# Designing a minibinder against an HPr phosphocarrier protein

Let's begin with a histidine, the residue on which HPr proteins carry a phosphoryl group. It sits in a loop at the binding site of our target, an HPr family phosphocarrier protein from Eubacteriales.

Here is the target: MKDFEYTVQDQLGIHARPAGQIAKLAKAHPDCEISFAKIGGSKTANAARVMALMSLGAKPGDVLHITVEGANEESVTTAMQELLNNEKL

And here is our starting binder, 90 residues long: QYFYAPPYETKDGNVFAAVLRVNDTFYLLVLRRGILTLIYKSKIGEEAIKALEEILKEHPDAEPVYELEVDEEEAREAVEEAERRARARQ

The predicted pose of the binder on its target:
């Protein structure tokens, strides 16, 4: 299992477009289970599920705890970190 | 495709509205600030679309989101959550 924290940058939070980008990456790696959660929150979202991601209610400045567990978890973790940072999600 | 029409989102990202088809029933769901609400359901897809159009009149800045996809399991889960919330308020 790999995990990391990420601070939400998008002024609109995890709205439909960022949620779609995250879910697309997660669905491209079905051998990994990827989860998103707000630190301090009670919900956990499967990253492959667009409506679950949006339902986190993440806002700019919220810190996310992201976990990746699976066969290629190191490379998938790097890809997710790059997506979030490059797109300033 | 389980979105019966393209879903819509306001420019500020605060409102997301979608019609999902699950088991030949069409559900208008609205997601607002992390809360998913069942607005309308019908066996007739055109009625659900008209209900969506009424929501969109209240949000003239809303734009369609074409790249978004959900599979059957996700659509079913969203509908179940929205229906559960609706029953808890009665």
């Amino acid at each position: 299992m790999k995990d990391f924290e990420y601070t939400v940058q998008d002024q609109l939070g995890i709205h439909a477009r960022p949620a779609g980008q995250i879910a697309k990456l997660a669905k491209a790696h079905p051998d990994c289970e990827i989860s998103f959660a707000k630190i301090g929150g009670s919900k956990t979202a499967n990253a492959a599920r667009v409506m679950a991601l949006m339902s986190l209610g993440a806002k700019p400045g919220d810190v996310l705890h992201i976990t990746v567990e699976g066969a290629n978890e190191e490379s998938v973790t790097t890809a997710m970190q790059e997506l979030l940072n490059n797109e300033k999600l | 495709q389980y979105f019966y029409a393209p879903p819509y989102e306001t420019k500020d990202g605060n409102v997301f509205a979608a019609v999902l088809r699950v088991n030949d029933t069409f559900y208008l769901l609205v997601l607002r600030r992390g809360i998913l609400t069942l607005i309308y359901k019908s066996k007739i897809g055109e009625e659900a679309i008209k209900a969506l159009e009424e929501i969109l009149k209240e949000h003239p800045d809303a734009e369609p989101v074409y790249e978004l996809e959900v599979d059957e399991e996700e659509a079913r889960e969203a509908v179940e959550e929205a229906e559960r919330r609706a029953r808890a308020r009665q």

Every structure and effect here is computed rather than measured, resting on how a model rates the predicted interface.

At the outset, binder E9 hydrogen-bonds to that histidine, H15, and to the backbone of target A16. The binder's strands lay F16, L31 and L36 across target A16, M51, M54 and S55. On its second helix, E73 and E77 form salt bridges with target R49, while E74 hydrogen-bonds to the backbone of target V50 and M51. We compare each variant with the best design so far, the incumbent.

## K43→L/E73→D

What K43→L/E73→D does to predicted binding is leave it about as is, so we keep the starting design. Binder loop position 43 makes no steady contact either way. The shorter D73 loses the salt bridge to target R49, suggesting that this bridge is dispensable.

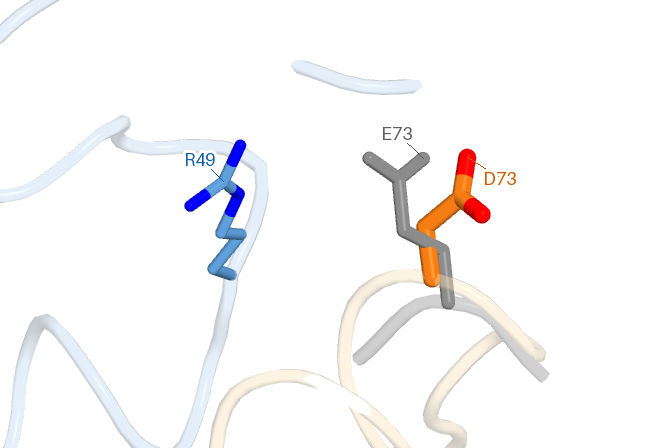
E73→D beside target R49, with the old side chain gray, the new one orange and the target blue. Throughout, dashed lines are the polar contacts of just the one model drawn; only those that persist from model to model count as bonds in the text.

## L20→F/L68→V/E73→H

In the L20→F/L68→V/E73→H variant, the binder's modelled hold is weaker. F20, on the first strand, settles against target M51 as binder L36 and A78 lose it. V68 still touches target A16 and V50, while H73 only grazes R49. We cannot single out a cause.

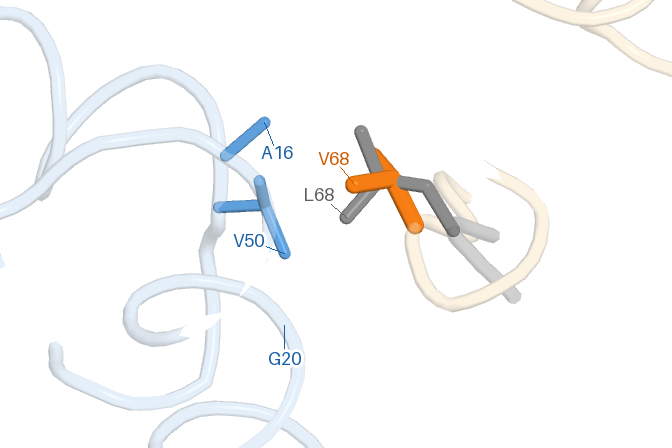
L68→V with target A16, G20 and V50.

## D12→N/E73→S/E77→I

D12→N/E73→S/E77→I leaves us with about an equally good binder in the prediction, and the incumbent stays. Binder loop position 12 skims target L12 as before. S73 and I77 give up the salt bridges to target R49, though I77 rests against it, so these charge pairs appear replaceable.

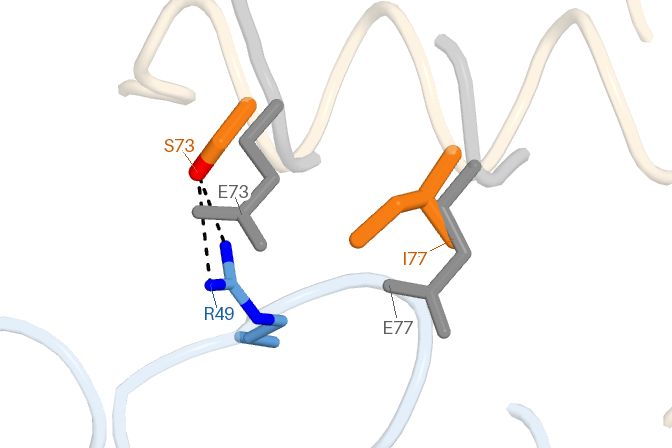
E77→I and E73→S beside target R49.

## E9→N/L31→Y

E9→N/L31→Y greatly weakens predicted binding. It removes a charge beside target H15 and puts a bulky phenol where leucine meets target M54 and S55. The model cannot place this binder reliably, so we have no new contacts to interpret.

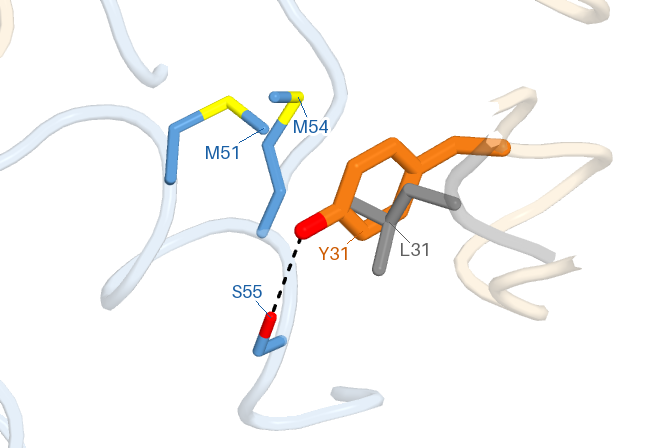
L31→Y with target M51, M54 and S55.

## G13→A

What G13→A does to computed binding is strengthen it. Glycine in this binder loop hardly reaches target L12 and H15, whereas alanine nestles against both, although binder E9 no longer leans on H15. The added methyl probably fills a small gap. This becomes our incumbent.

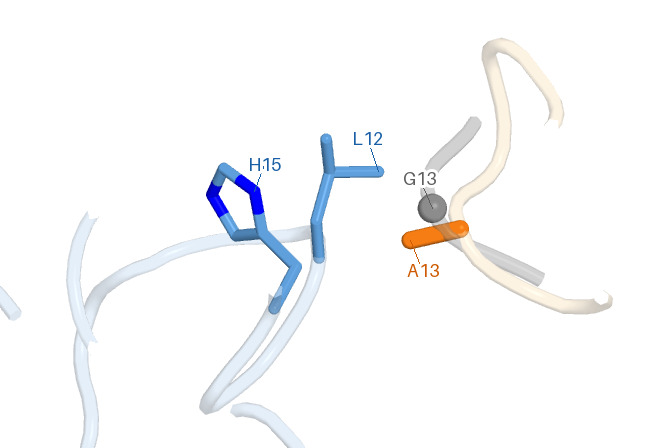
G13→A with target L12 and H15.

## E74→M

In the E74→M variant, the predicted hold is far weaker. Methionine touches target K27, A48 and R49, but loses glutamate's hydrogen bonds to the V50 and M51 backbone. Exposed amides at the start of a helix suit a carboxylate, and greasy contact seems a poor replacement.

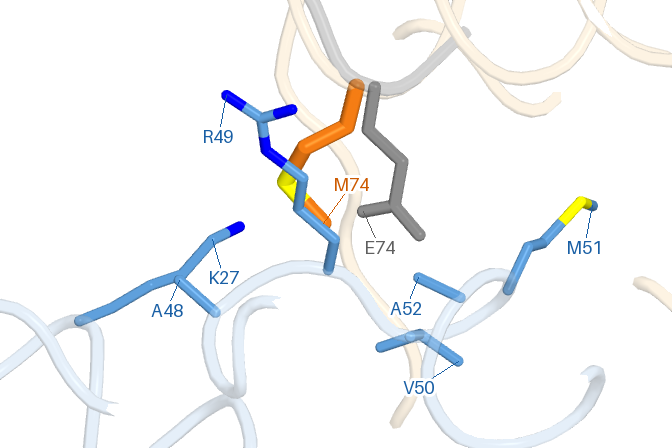
E74→M with target K27 and A48 through A52.

## E9→S/A13→E/L36→I

E9→S/A13→E/L36→I leaves a much weaker binder in the model. S9 loses steady contact, while E13 hydrogen-bonds to target H15 and the A16 backbone. On the third strand, I36 merely brushes target M51 and S55. Relocating the glutamate apparently fails to make up for what is lost.

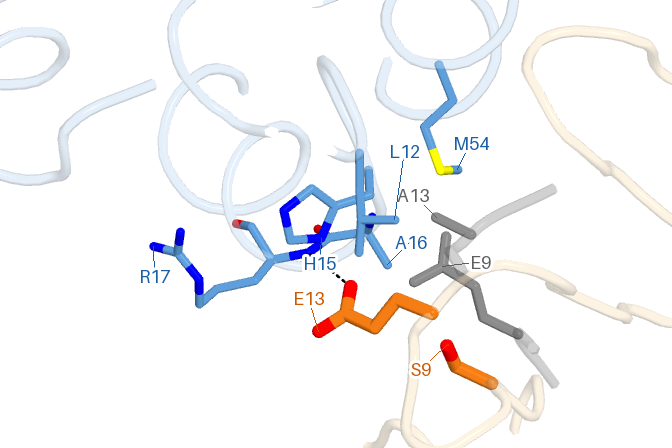
A13→E and E9→S near target L12, H15 and A16.

## E9→N/K11→V/D71→V

E9→N/K11→V/D71→V sharply weakens modelled binding. All three remove charges from binder loops: in the incumbent, E9 bonds to target A16, K11 grazes L12 and D71 pairs with R49. No trustworthy placement emerges to tell us which loss matters.

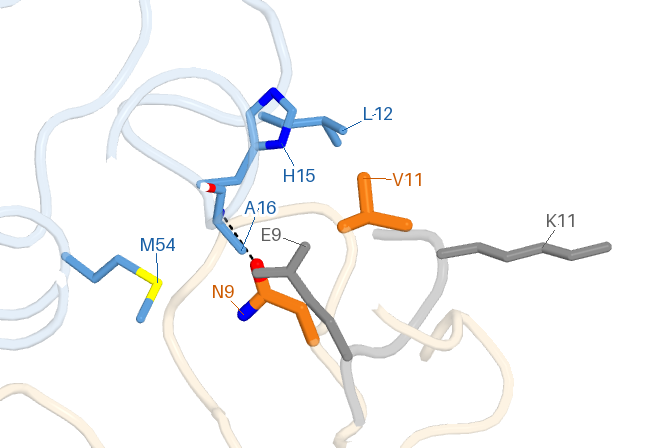
E9→N and K11→V near target L12, H15 and A16.

## L31→F/E73→K/E77→Q

What L31→F/E73→K/E77→Q does to predicted binding is weaken it. F31 still meets target M54 and S55, but binder G34 loses its backbone hydrogen bond to target K43. Q77 hydrogen-bonds to target R49, and K73 brings a positive charge near it. Repulsion may contribute, as may the ring.

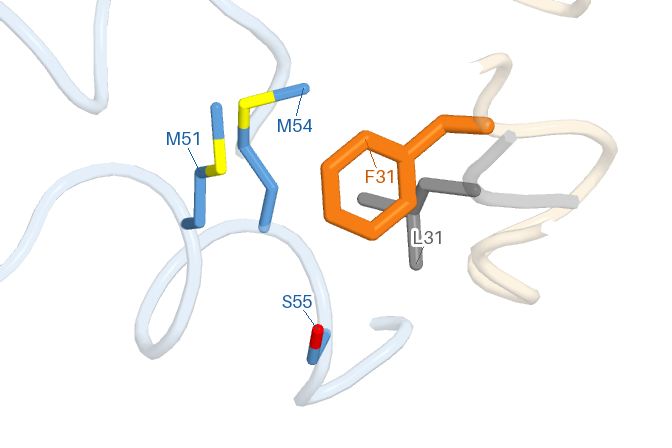
L31→F with target M51, M54 and S55.

## L68→I/E74→N

In the L68→I/E74→N variant, the computed hold is weaker. Loop residue I68 keeps target A16 but lets go of V50. N74 bonds to the backbone of target V50 and no longer to M51, so a shorter, neutral side chain may only partly replace glutamate.

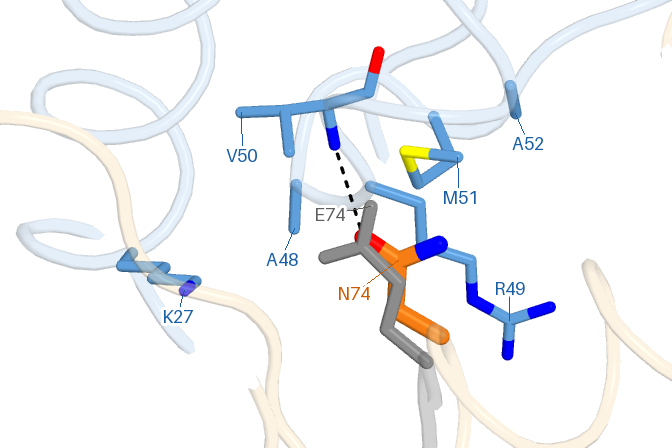
E74→N with target K27 and A48 through A52.

## F16→L

F16→L leaves a weaker binder, by prediction. From the first strand, phenylalanine lies against target A16 and M54, which leucine scarcely reaches. New contacts elsewhere, binder E67 with target R17 and binder L68 with target M54, seem not to replace the ring's broad surface.

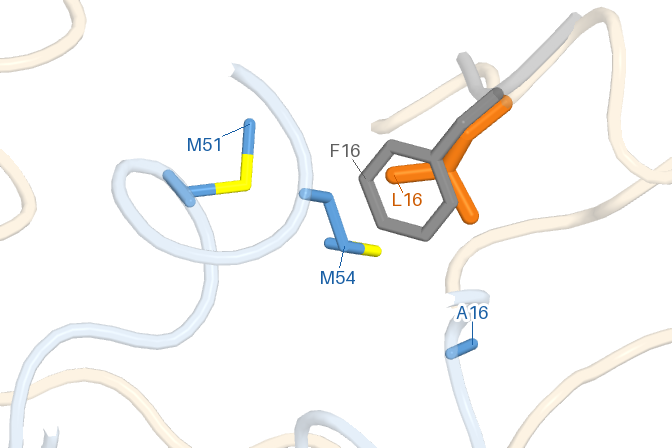
F16→L with target A16, M51 and M54.

## E9→N/E77→K

E9→N/E77→K greatly weakens expected binding. N9 keeps its contacts with target A16, while K77 loses the salt bridge to target R49. We have seen that loss tolerated, so contacts alone don't explain this. Removing one negative charge and reversing another might.

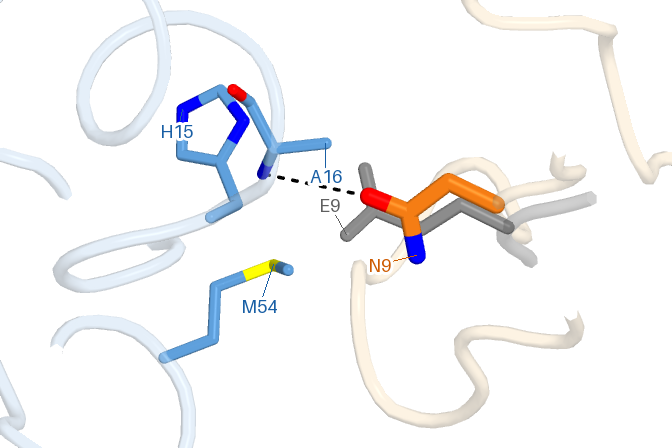
E9→N with target H15, A16 and M54.

## L31→F

What L31→F alone does to modelled binding is weaken it. This second-strand position still touches target M54 and S55, and binder G34 again loses its bond to target K43. Perhaps the rigid ring nudges the neighboring loop away.

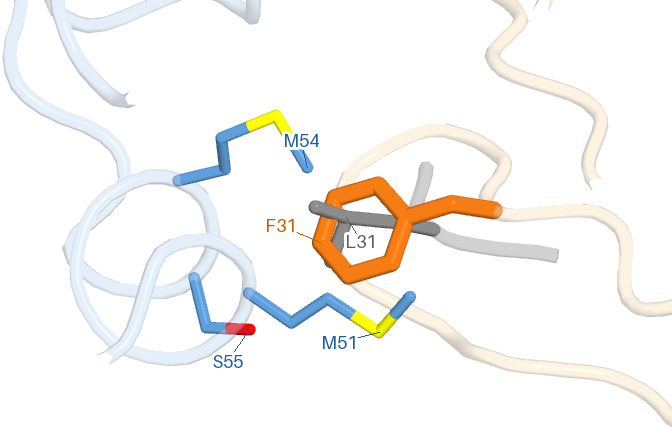
L31→F beside target M51, M54 and S55.

## N14→K/A18→F/L29→I

In the N14→K/A18→F/L29→I variant, the predicted hold is stronger. F18 reaches from the first strand to target M51, which alanine does not. Binder E74 also gains packing against M51, while L36 loses it. Neither K14 nor I29 makes steady contact, so the ring is a plausible but unisolated cause. All three substitutions join A13 in the incumbent.

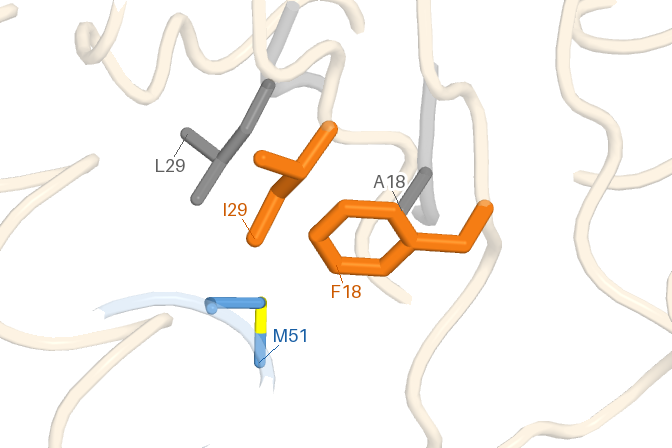
A18→F and L29→I with target M51.

## F16→Y

F16→Y leaves a far weaker binder in the model, with no dependable docking. We add only a hydroxyl to the ring that covers target A16 and M54. That largely nonpolar spot probably lacks the room or a hydrogen-bonding partner for it.

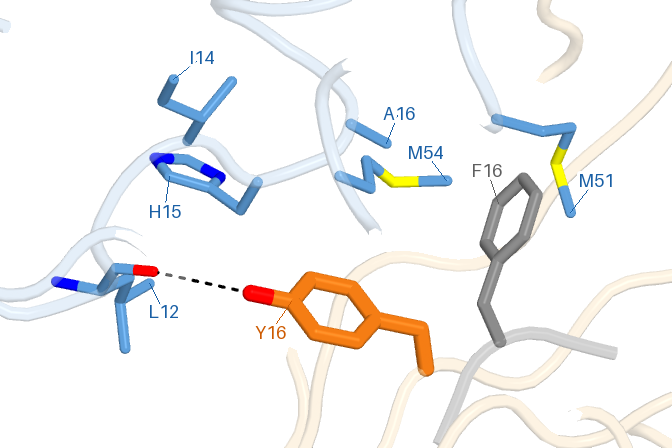
F16→Y among target L12, I14, H15, A16, M51 and M54.

## L31→M/L36→K

L31→M/L36→K strengthens predicted binding. M31 keeps the incumbent's contacts with target M51 and M54, and K36 lies against M51, which leucine only grazes. Binder E69 gains a backbone hydrogen bond to target K27, while E74 stops packing against V50. Flexible, unbranched chains may fit this surface better, and we carry both forward.

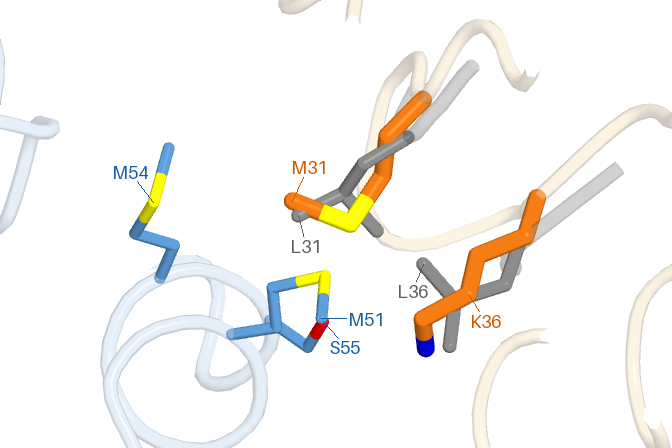
L31→M and L36→K with target M51, M54 and S55.

## F16→S/K36→R/E74→R

What F16→S/K36→R/E74→R does to computed binding is weaken it severely, leaving no reliable complex. We remove the ring over target A16 and M54, alter a neighbor of target M51, and reverse the charge facing target R49 and the backbone beyond it. Any of these could contribute.

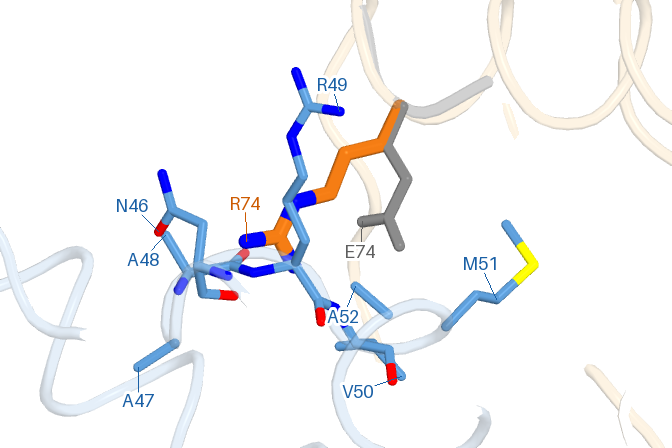
E74→R, laid onto the incumbent's pose, with target N46 through A52.

## E74→M in the current incumbent

With E74→M in this background, the modelled hold is weaker. Methionine keeps target R49 but forfeits the backbone hydrogen bonds to V50, M51 and A52. Binder E69 and A78 also lose target K27 and M51, respectively. Again, the carboxylate looks like an anchor.

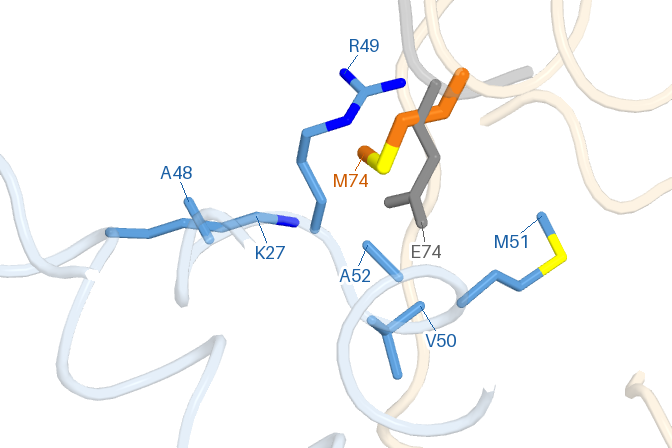
E74→M beside target K27 and A48 through A52.

## F18→A/E74→V

F18→A/E74→V leaves a much weaker predicted binder. A18 no longer reaches target M51, and V74 touches only R49, with no side-chain group to accept hydrogen bonds. Binder G34 and E67 find new polar partners in target S55 and R17, apparently without making up the difference.

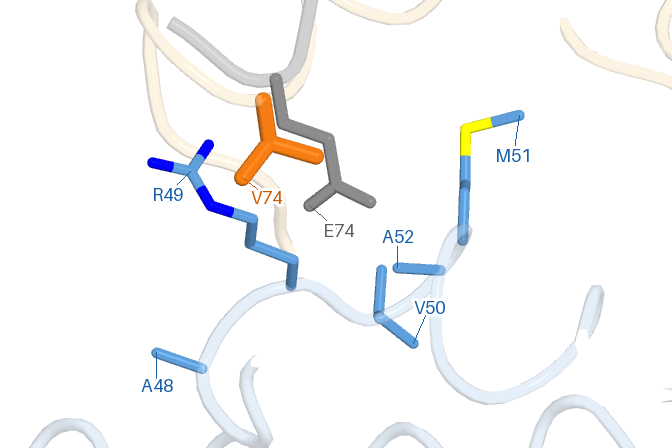
E74→V with target A48 through A52.

## What this target wants

Our best design carries G13→A/N14→K/A18→F/L29→I/L31→M/L36→K. It is predicted to bind far better than the start, with a confidently modelled interface.

Here is its sequence: QYFYAPPYETKDAKVFAFVLRVNDTFYLIVMRRGIKTLIYKSKIGEEAIKALEEILKEHPDAEPVYELEVDEEEAREAVEEAERRARARQ

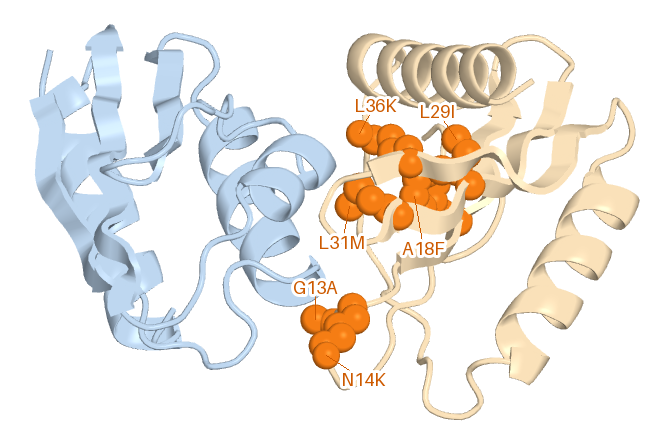
The whole final complex, with the target pale blue, the binder pale orange and the substituted side chains as orange spheres.

So what do the predictions favor? First, they favor glutamate at binder position 74, facing the backbone of target V50, M51 and A52, and phenylalanine at 16, over target A16 and M54. Every variant replacing either fares worse, even with a change as small as F16→Y.

Next, they favor alanine at binder position 13, against target L12 and H15, and hydrocarbon around target M51, supplied by F18, M31 and presumably the stem of K36, though those three arrive in combined substitutions. Keeping binder E9 looks prudent: every variant lacking it does far worse, although none changes it alone.

The salt bridges from binder E73 and E77 to target R49 appear negotiable, but variants with lysine at either position lose ground. The predictions steer us away from positive charge there, away from aromatic rings at binder position 31, and away from trading E74's hydrogen bonds for nonpolar contact.